# Design review of a minibinder against a DUF2442 domain-containing protein

The starting design was a 94-residue minibinder that lay against its target, a DUF2442 domain-containing protein, mainly through a strand and a helix. All structures and changes in binding described here were predicted by computation rather than measured.

Target sequence: MNTLAIKFDDHAVDVSFTKTSLHFVLADGREISAPLEWFPRLRDATDDERKNWRFIGNGLGVHWSKIDEDVSVKALMKGTD

Starting design: GIVRIPVYPPGADEDDEPTYLEVPAALLSPRGREQNADVSRDEDGNYLIHAFRPGDDEPPLIVKIPPTPESLALIVRTLTELADDGWRLSFHAR

Computed backbone of the complex, before any changes:
């Protein structure tokens, strides 16, 4: 198997919440769970505010319109400040 | 130092040879270095990678890799992405 046959795709295809985490499902099948405490606006948001999201850049990021919050999957994986 | 991390593909028998990943010890959290067991898996069989910020006791970023024939490649890609960006890694919950 060569690496060209494996699709490494960090675009999000789903986003959800647990009590403590923001959860992404990526197009390549990986899942990412980030502590919700890293995102104060999302941590403090209501269920309605959390449900109102859309993908930006075909899943490179997610925008929550009611709280004007953006999260980039790629930036999250980089971890640098 | 190099830590060799055994990775068994999905459905592997205990008699099958794992693939060993060679990871610089400096990229692993202190507990990740001391635990040479297999990559931990959840109840659905996903492989788990925990990423901690250096010098931080905060909860980790967790990456789950599905149990498919592509799992090893996705594990390697994930390690490369995280290691390049200053994370401290563990294949176990601590």
């Amino acid at each position: 198997m060569n690496t060209l046959a494996i699709k490494f795709d960090d675009h999000a295809v789903d986003v959800s919440f647990t009590k403590t985490s923001l959860h992404f499902v990526l197009a390549d099948g990986r899942e990412i769970s980030a502590p919700l405490e890293w995102f104060p606006r999302l941590r403090d948001a209501t269920d309605d505010e959390r449900k109102n999201w859309r993908f930006i850049g075909n899943g490179l990021g997610v925008h929550w319109s009611k709280i004007d919050e953006d999260v980039s999957v790629k930036a999250l994986m980089k971890g640098t400040d | 130092g190099i830590v060799r991390i055994p990775v068994y593909p999905p459905g592997a028998d205990e008699d099958d040879e794992p693939t060993y990943l060679e990871v610089p010890a400096a990229l692993l959290s202190p507990r990740g270095r001391e635990q040479n067991a297999d990559v931990s898996r959840d109840e659905d069989g996903n492989y788990l990678i925990h990423a901690f910020r250096p010098g931080d006791d905060e909860p980790p970023l967790i990456v789950k890799i599905p149990p498919t024939p592509e799992s090893l490649a996705l594990i390697v890609r994930t390690l490369t992405e995280l290691a390049d960006d200053g994370w401290r890694l563990s294949f176990h919950a601590r």

Binder strand 5 paired with a target strand, with Ile62 and Lys64 making backbone hydrogen bonds to target Ser33 and Glu31. Beside them, binder Leu61 sat among target Ile32, Ala34, Trp38 and Leu76. Binder helix 2 ran from target Ile6 and Phe8, past Arg30, to Met77 and Lys78. Just beyond it, binder Trp87 touched target Trp38 and hydrogen-bonded to the Met77 backbone.

Each mutant was built on and compared with the working design, meaning the best design so far.

## Strand 5 and helix 2

Following P66E+L74W, the binder was predicted to bind the target far more weakly. Binder Pro66, just after strand 5, had rested on target Gly29 and Arg30, and Leu74 in helix 2 on target Phe8, Asp28 and Arg30. The mutant could not be placed reliably on the target, so there were no new contacts to show which mutation mattered.

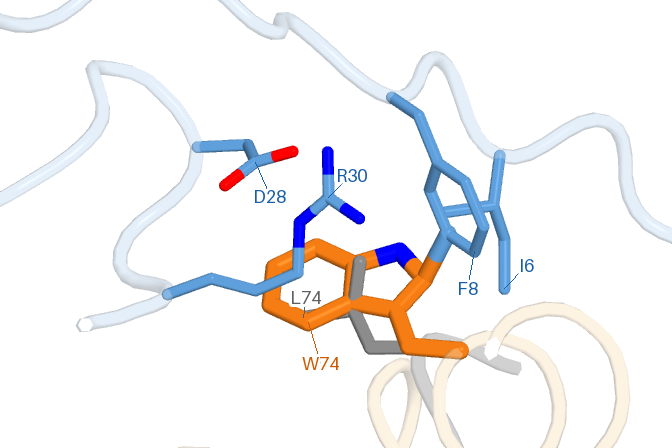
L74W near target Ile6, Phe8, Asp28 and Arg30, with the old side chain gray, the new one orange and target residues blue. Only one of the repeated predictions is pictured each time, with dashes for its possible hydrogen bonds; the text counts only contacts that most of the models share.

Relative to the working design, E58M+K64M+E81L did not appreciably alter the modelled association. Binder Met64 kept the backbone bond and packing with target Glu31, as expected of a pairing made through the main chain, while loop residue Met58 only grazed target Trp38. Replacing binder Glu81 removed a salt bridge to target Arg30 and packing on Met77, but also a like charge near target Asp10, so these effects may have offset each other.

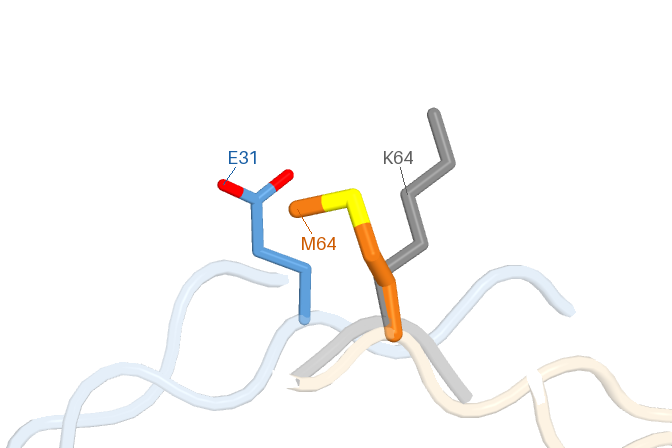
K64M beside target Glu31.

The R53L+L74E+D85I mutant showed reduced predicted binding. Binder loop residue Leu53 reached target Trp38, and Ile85 in helix 2 stayed against target Lys78. Binder Glu74 kept target Phe8 but lost Asp28 and Arg30, and some packing elsewhere on the strand and helix disappeared. A carboxylate may have suited this partly aromatic, partly acidic patch poorly, although it was not tested alone.

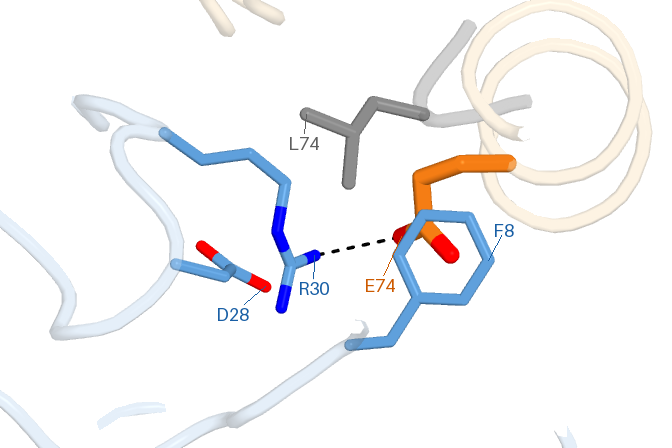
L74E with target Phe8, Asp28 and Arg30.

The expected effect of T19D+E58R was that binding became neither stronger nor weaker. Binder position 19, in strand 2, had no lasting target contact with either side chain. Binder Arg58 settled against target Glu37 and Trp38, where glutamate had only brushed Glu37, and binder Lys64 gained a salt bridge to target Glu31. These additions brought no evident net benefit.

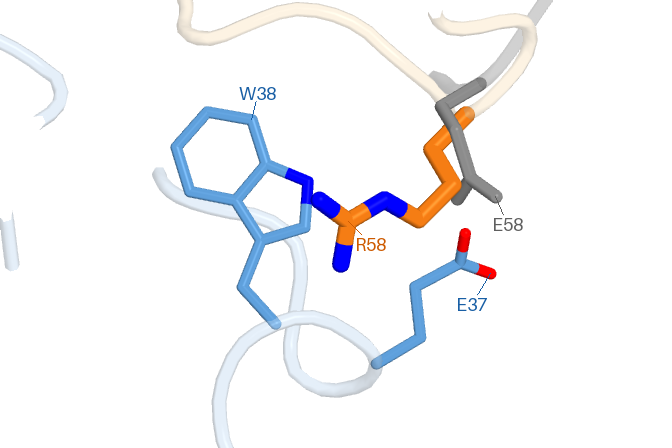
E58R next to target Glu37 and Trp38.

Under E58Q+L61W, computed affinity went down sharply. Binder Gln58 hardly met the target. Binder Trp61 kept the leucine's partners and extended to target Met77 and Gly79, while binder Trp87 lost its packing on target Trp38 and its bond to the Met77 backbone. The larger ring probably crowded Trp87 out of position.

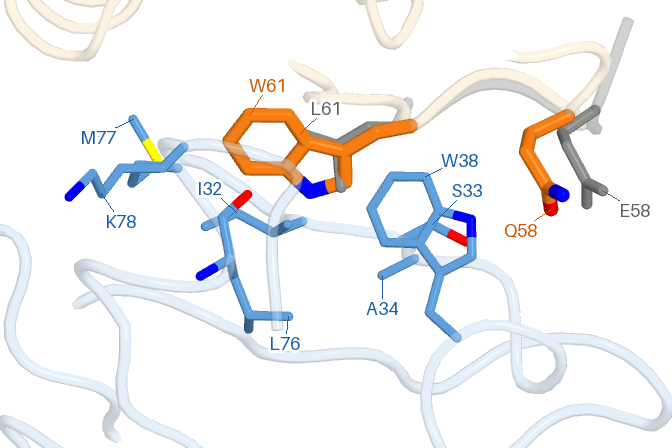
L61W+E58Q with target residues including Ile32, Ala34, Trp38, Leu76 and Met77.

Binding after P66Y+T78W was predicted to be much weaker. Binder Tyr66 lost the proline's contacts, and position 78 in helix 2 traded a hydrogen bond to target Arg30 for packing on Phe8 and Met77. Contacts of binder Ala73 and Leu74 also changed, suggesting that the bulky tryptophan shifted the helix, though losing the rigid proline could equally have been responsible.

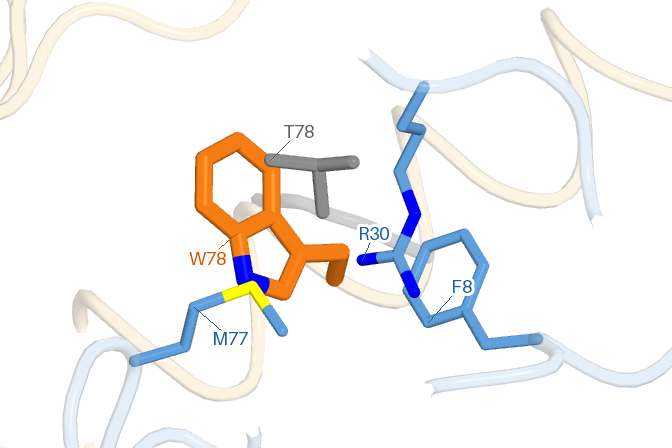
T78W among target Phe8, Arg30 and Met77.

## The end of helix 2 and the paired strands

Following L27D+D85N, the binder was predicted to bind more strongly, and this mutant replaced the start as the working design. Binder loop position 27 had no stable target contact before or after. Binder Asn85 kept the packing on target Lys78 and added a hydrogen bond to the Met77 backbone. An amide can donate to a backbone carbonyl where a carboxylate cannot, which plausibly explained the gain. Elsewhere, binder Val63 met target Arg30, binder Lys64 formed a salt bridge with target Glu31, and binder Glu81 lost its bridge to Arg30.

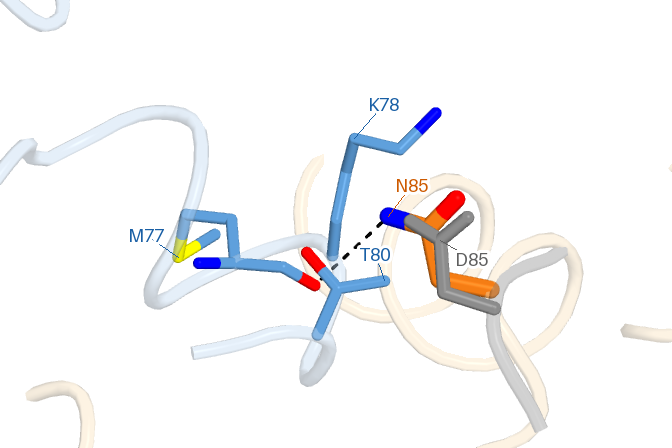
D85N beside target Met77, Lys78 and Thr80.

Relative to the new working design, P59E+I65M left the predicted association about the same. Binder Glu59, in the loop before strand 5, still lay against target Pro35 and Glu37, and Met65 in the strand still lay against target Arg30. Both positions appeared tolerant of these side chains.

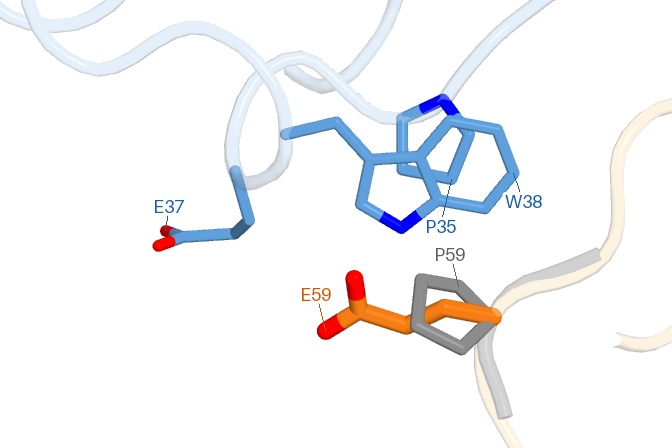
P59E near target Pro35, Glu37 and Trp38.

The V63T+A73F+R77L mutant showed essentially unchanged binding in the model. In strand 5, binder Thr63, similar in shape to valine, kept target Arg30 and added Ile32. In helix 2, Phe73 lost the alanine's contacts with target Ile6 and Phe8, and binder Leu74 also left Phe8. Binder Leu77 retained it, suggesting that this contact needed no charge.

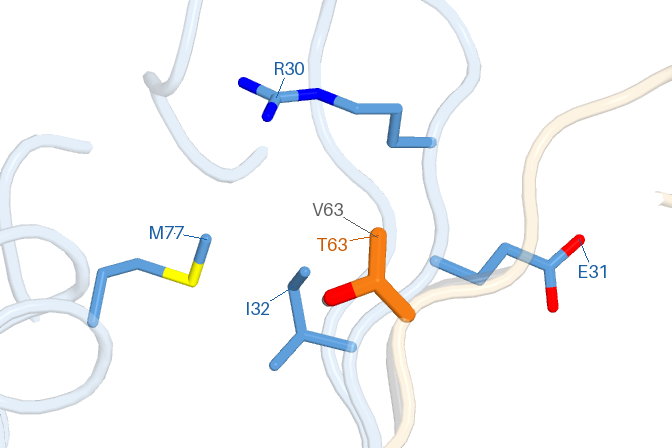
V63T with target Arg30, Glu31, Ile32 and Met77.

The expected effect of R53A+V63R was that binding became far weaker. Binder Arg53 had leaned on target Trp38 and binder Val63 on target Arg30, but the mutant gave no trustworthy bound arrangement. One possible cause was a long, positive side chain forced into a compact site beside the equally positive Arg30.

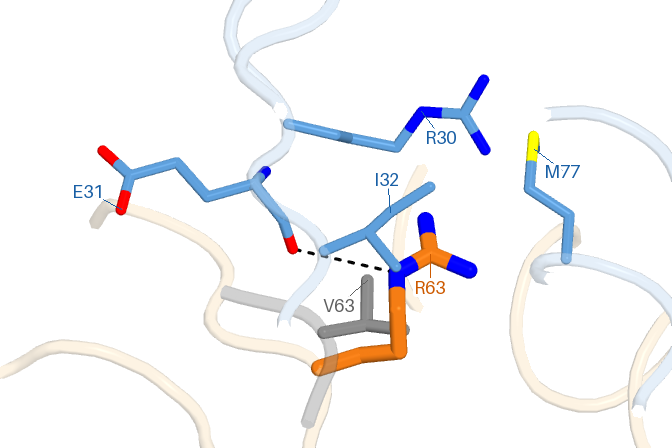
V63R with target Arg30, Glu31, Ile32 and Met77.

Under E58R+R77E+N85D, predicted affinity went down. Binder Arg58 again reached target Glu37 and Trp38, and binder Glu77 stayed on target Phe8. Binder Asp85 gained a salt bridge to target Lys78 but gave up the bond to the Met77 backbone. This fitted a preference for asparagine over aspartate, although the charge reversal at position 77, or the packing lost by binder Arg53 and Glu81, may have contributed.

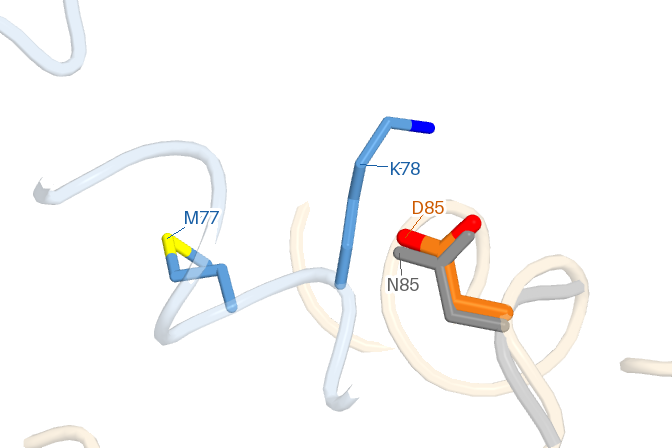
N85D beside target Met77 and Lys78.

## The flanking loops and the interface rim

Binding after G32L+N36E+P59N was computed to be stronger, and this mutant became the working design. Binder positions 32, in helix 1, and 36, in a loop, made no persistent target contact in either form. Binder Asn59 kept target Pro35 and lost Glu37. The contacts did not explain the improvement.

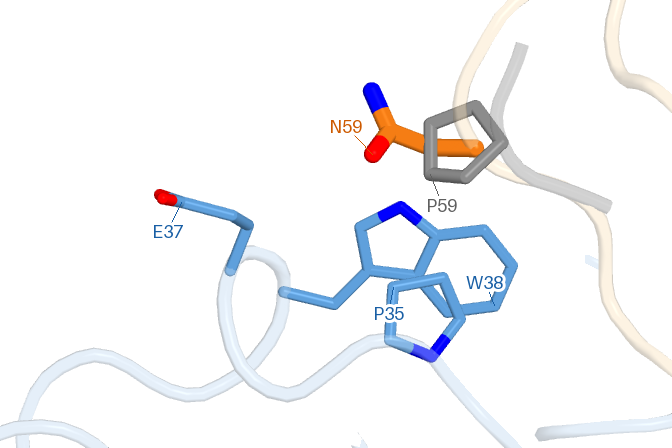
P59N near target Pro35, Glu37 and Trp38.

Following R53T+I65D+P66I, the binder was predicted to bind more weakly. Binder Arg53 had by then rested on target Gly79, whereas Thr53 only skimmed target Thr80 and Asp81. Binder Asp65 and Ile66 kept their respective contacts with target Arg30 and Gly29. The shorter reach at position 53, aspartate's poor fit to strands and the loss of proline were all possible causes.

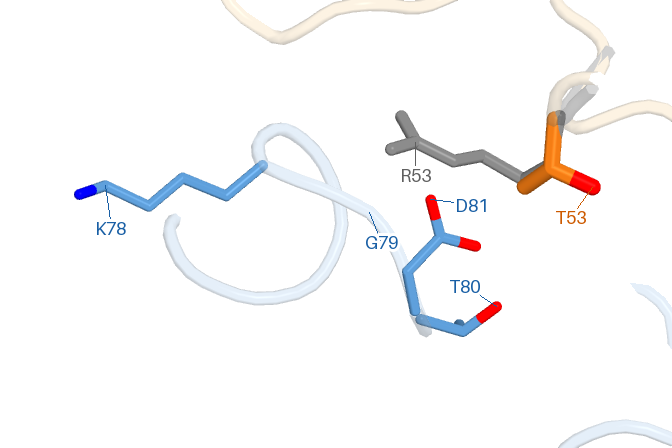
R53T with target Lys78, Gly79, Thr80 and Asp81.

Relative to the working design, L74W+W87I made little difference to the computed association. Binder Trp74 kept target Phe8 and Arg30 and spread onto Ile6, Lys7 and Asp28. Binder Ile87 lost the tryptophan's close packing and its bond to the target Met77 backbone, so a gain at one site may have balanced a loss at the other. Tolerance of Trp74 here also cast suspicion on P66E in the first mutant, though the backgrounds differed.

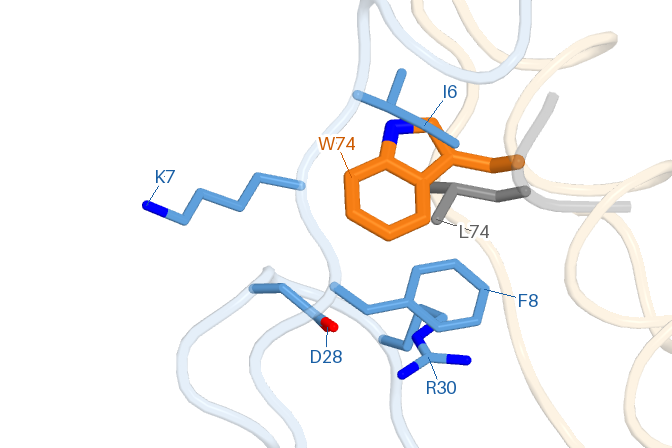
L74W with target Ile6, Lys7, Phe8, Asp28 and Arg30.

The S40L+T80N+N85S mutant showed about the same predicted binding. Binder positions 40, in strand 3, and 80, in helix 2, held no regular target contact before or after. Binder Ser85 stayed against target Lys78 without the bond to Met77. That bond therefore seemed dispensable, and the earlier gain may have owed something to removing aspartate's charge, or to L27D.

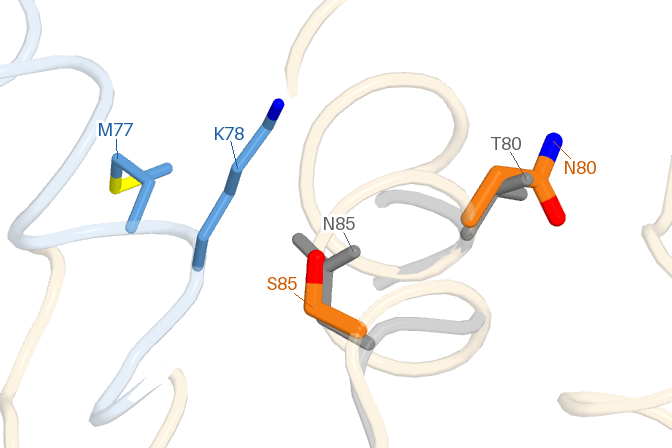
N85S+T80N with target Met77 and Lys78.

The expected effect of D38E+T80N was that binding stayed about level. Neither binder loop position 38 nor helix position 80 engaged the target consistently with the old or new side chain, in keeping with this outcome.

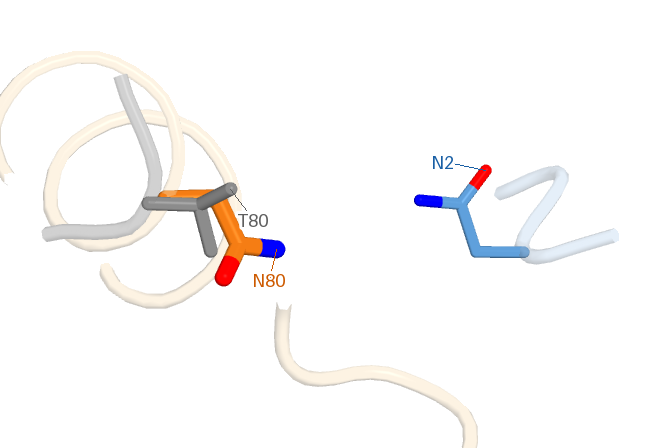
T80N with target Asn2.

## The whole interface

The best design overall carried L27D+G32L+N36E+P59N+D85N. It was predicted to bind far more strongly than the start, and its interface was modelled with confidence.

Final design: GIVRIPVYPPGADEDDEPTYLEVPAADLSPRLREQEADVSRDEDGNYLIHAFRPGDDENPLIVKIPPTPESLALIVRTLTELADNGWRLSFHAR

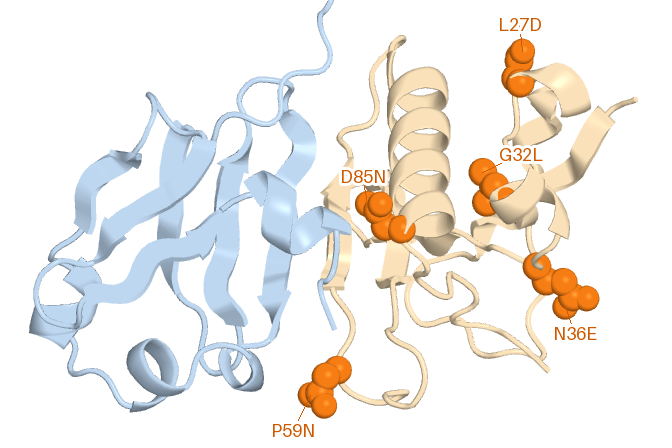
The final complex, with the target pale blue, the binder pale orange and side chains that differ from the start as orange spheres.

The predictions favored a binder strand paired through its backbone with target Glu31 and Ser33. On that strand they favored leucine at position 61, against target Ile32, Ala34 and Trp38, and a compact valine or threonine at 63, beside target Arg30. Binder positions 64 and 65 accepted methionine, whereas every mutant that replaced Pro66 fared worse.

Along binder helix 2, they favored a hydrophobic residue at 74, over target Phe8, and threonine at 78, hydrogen-bonded to target Arg30. Binder position 85 did best with a small, neutral, polar side chain, asparagine or serine, next to target Met77 and Lys78. Binder Trp87 covered that end of the site, and its replacement was tested only alongside Trp74.

The predictions disfavored mutants with tryptophan at binder position 61 or 78, arginine at 63, or glutamate at 74, and extra salt bridges were no reliable route to improvement. Because every mutant combined mutations, these preferences remained inferences about the individual positions.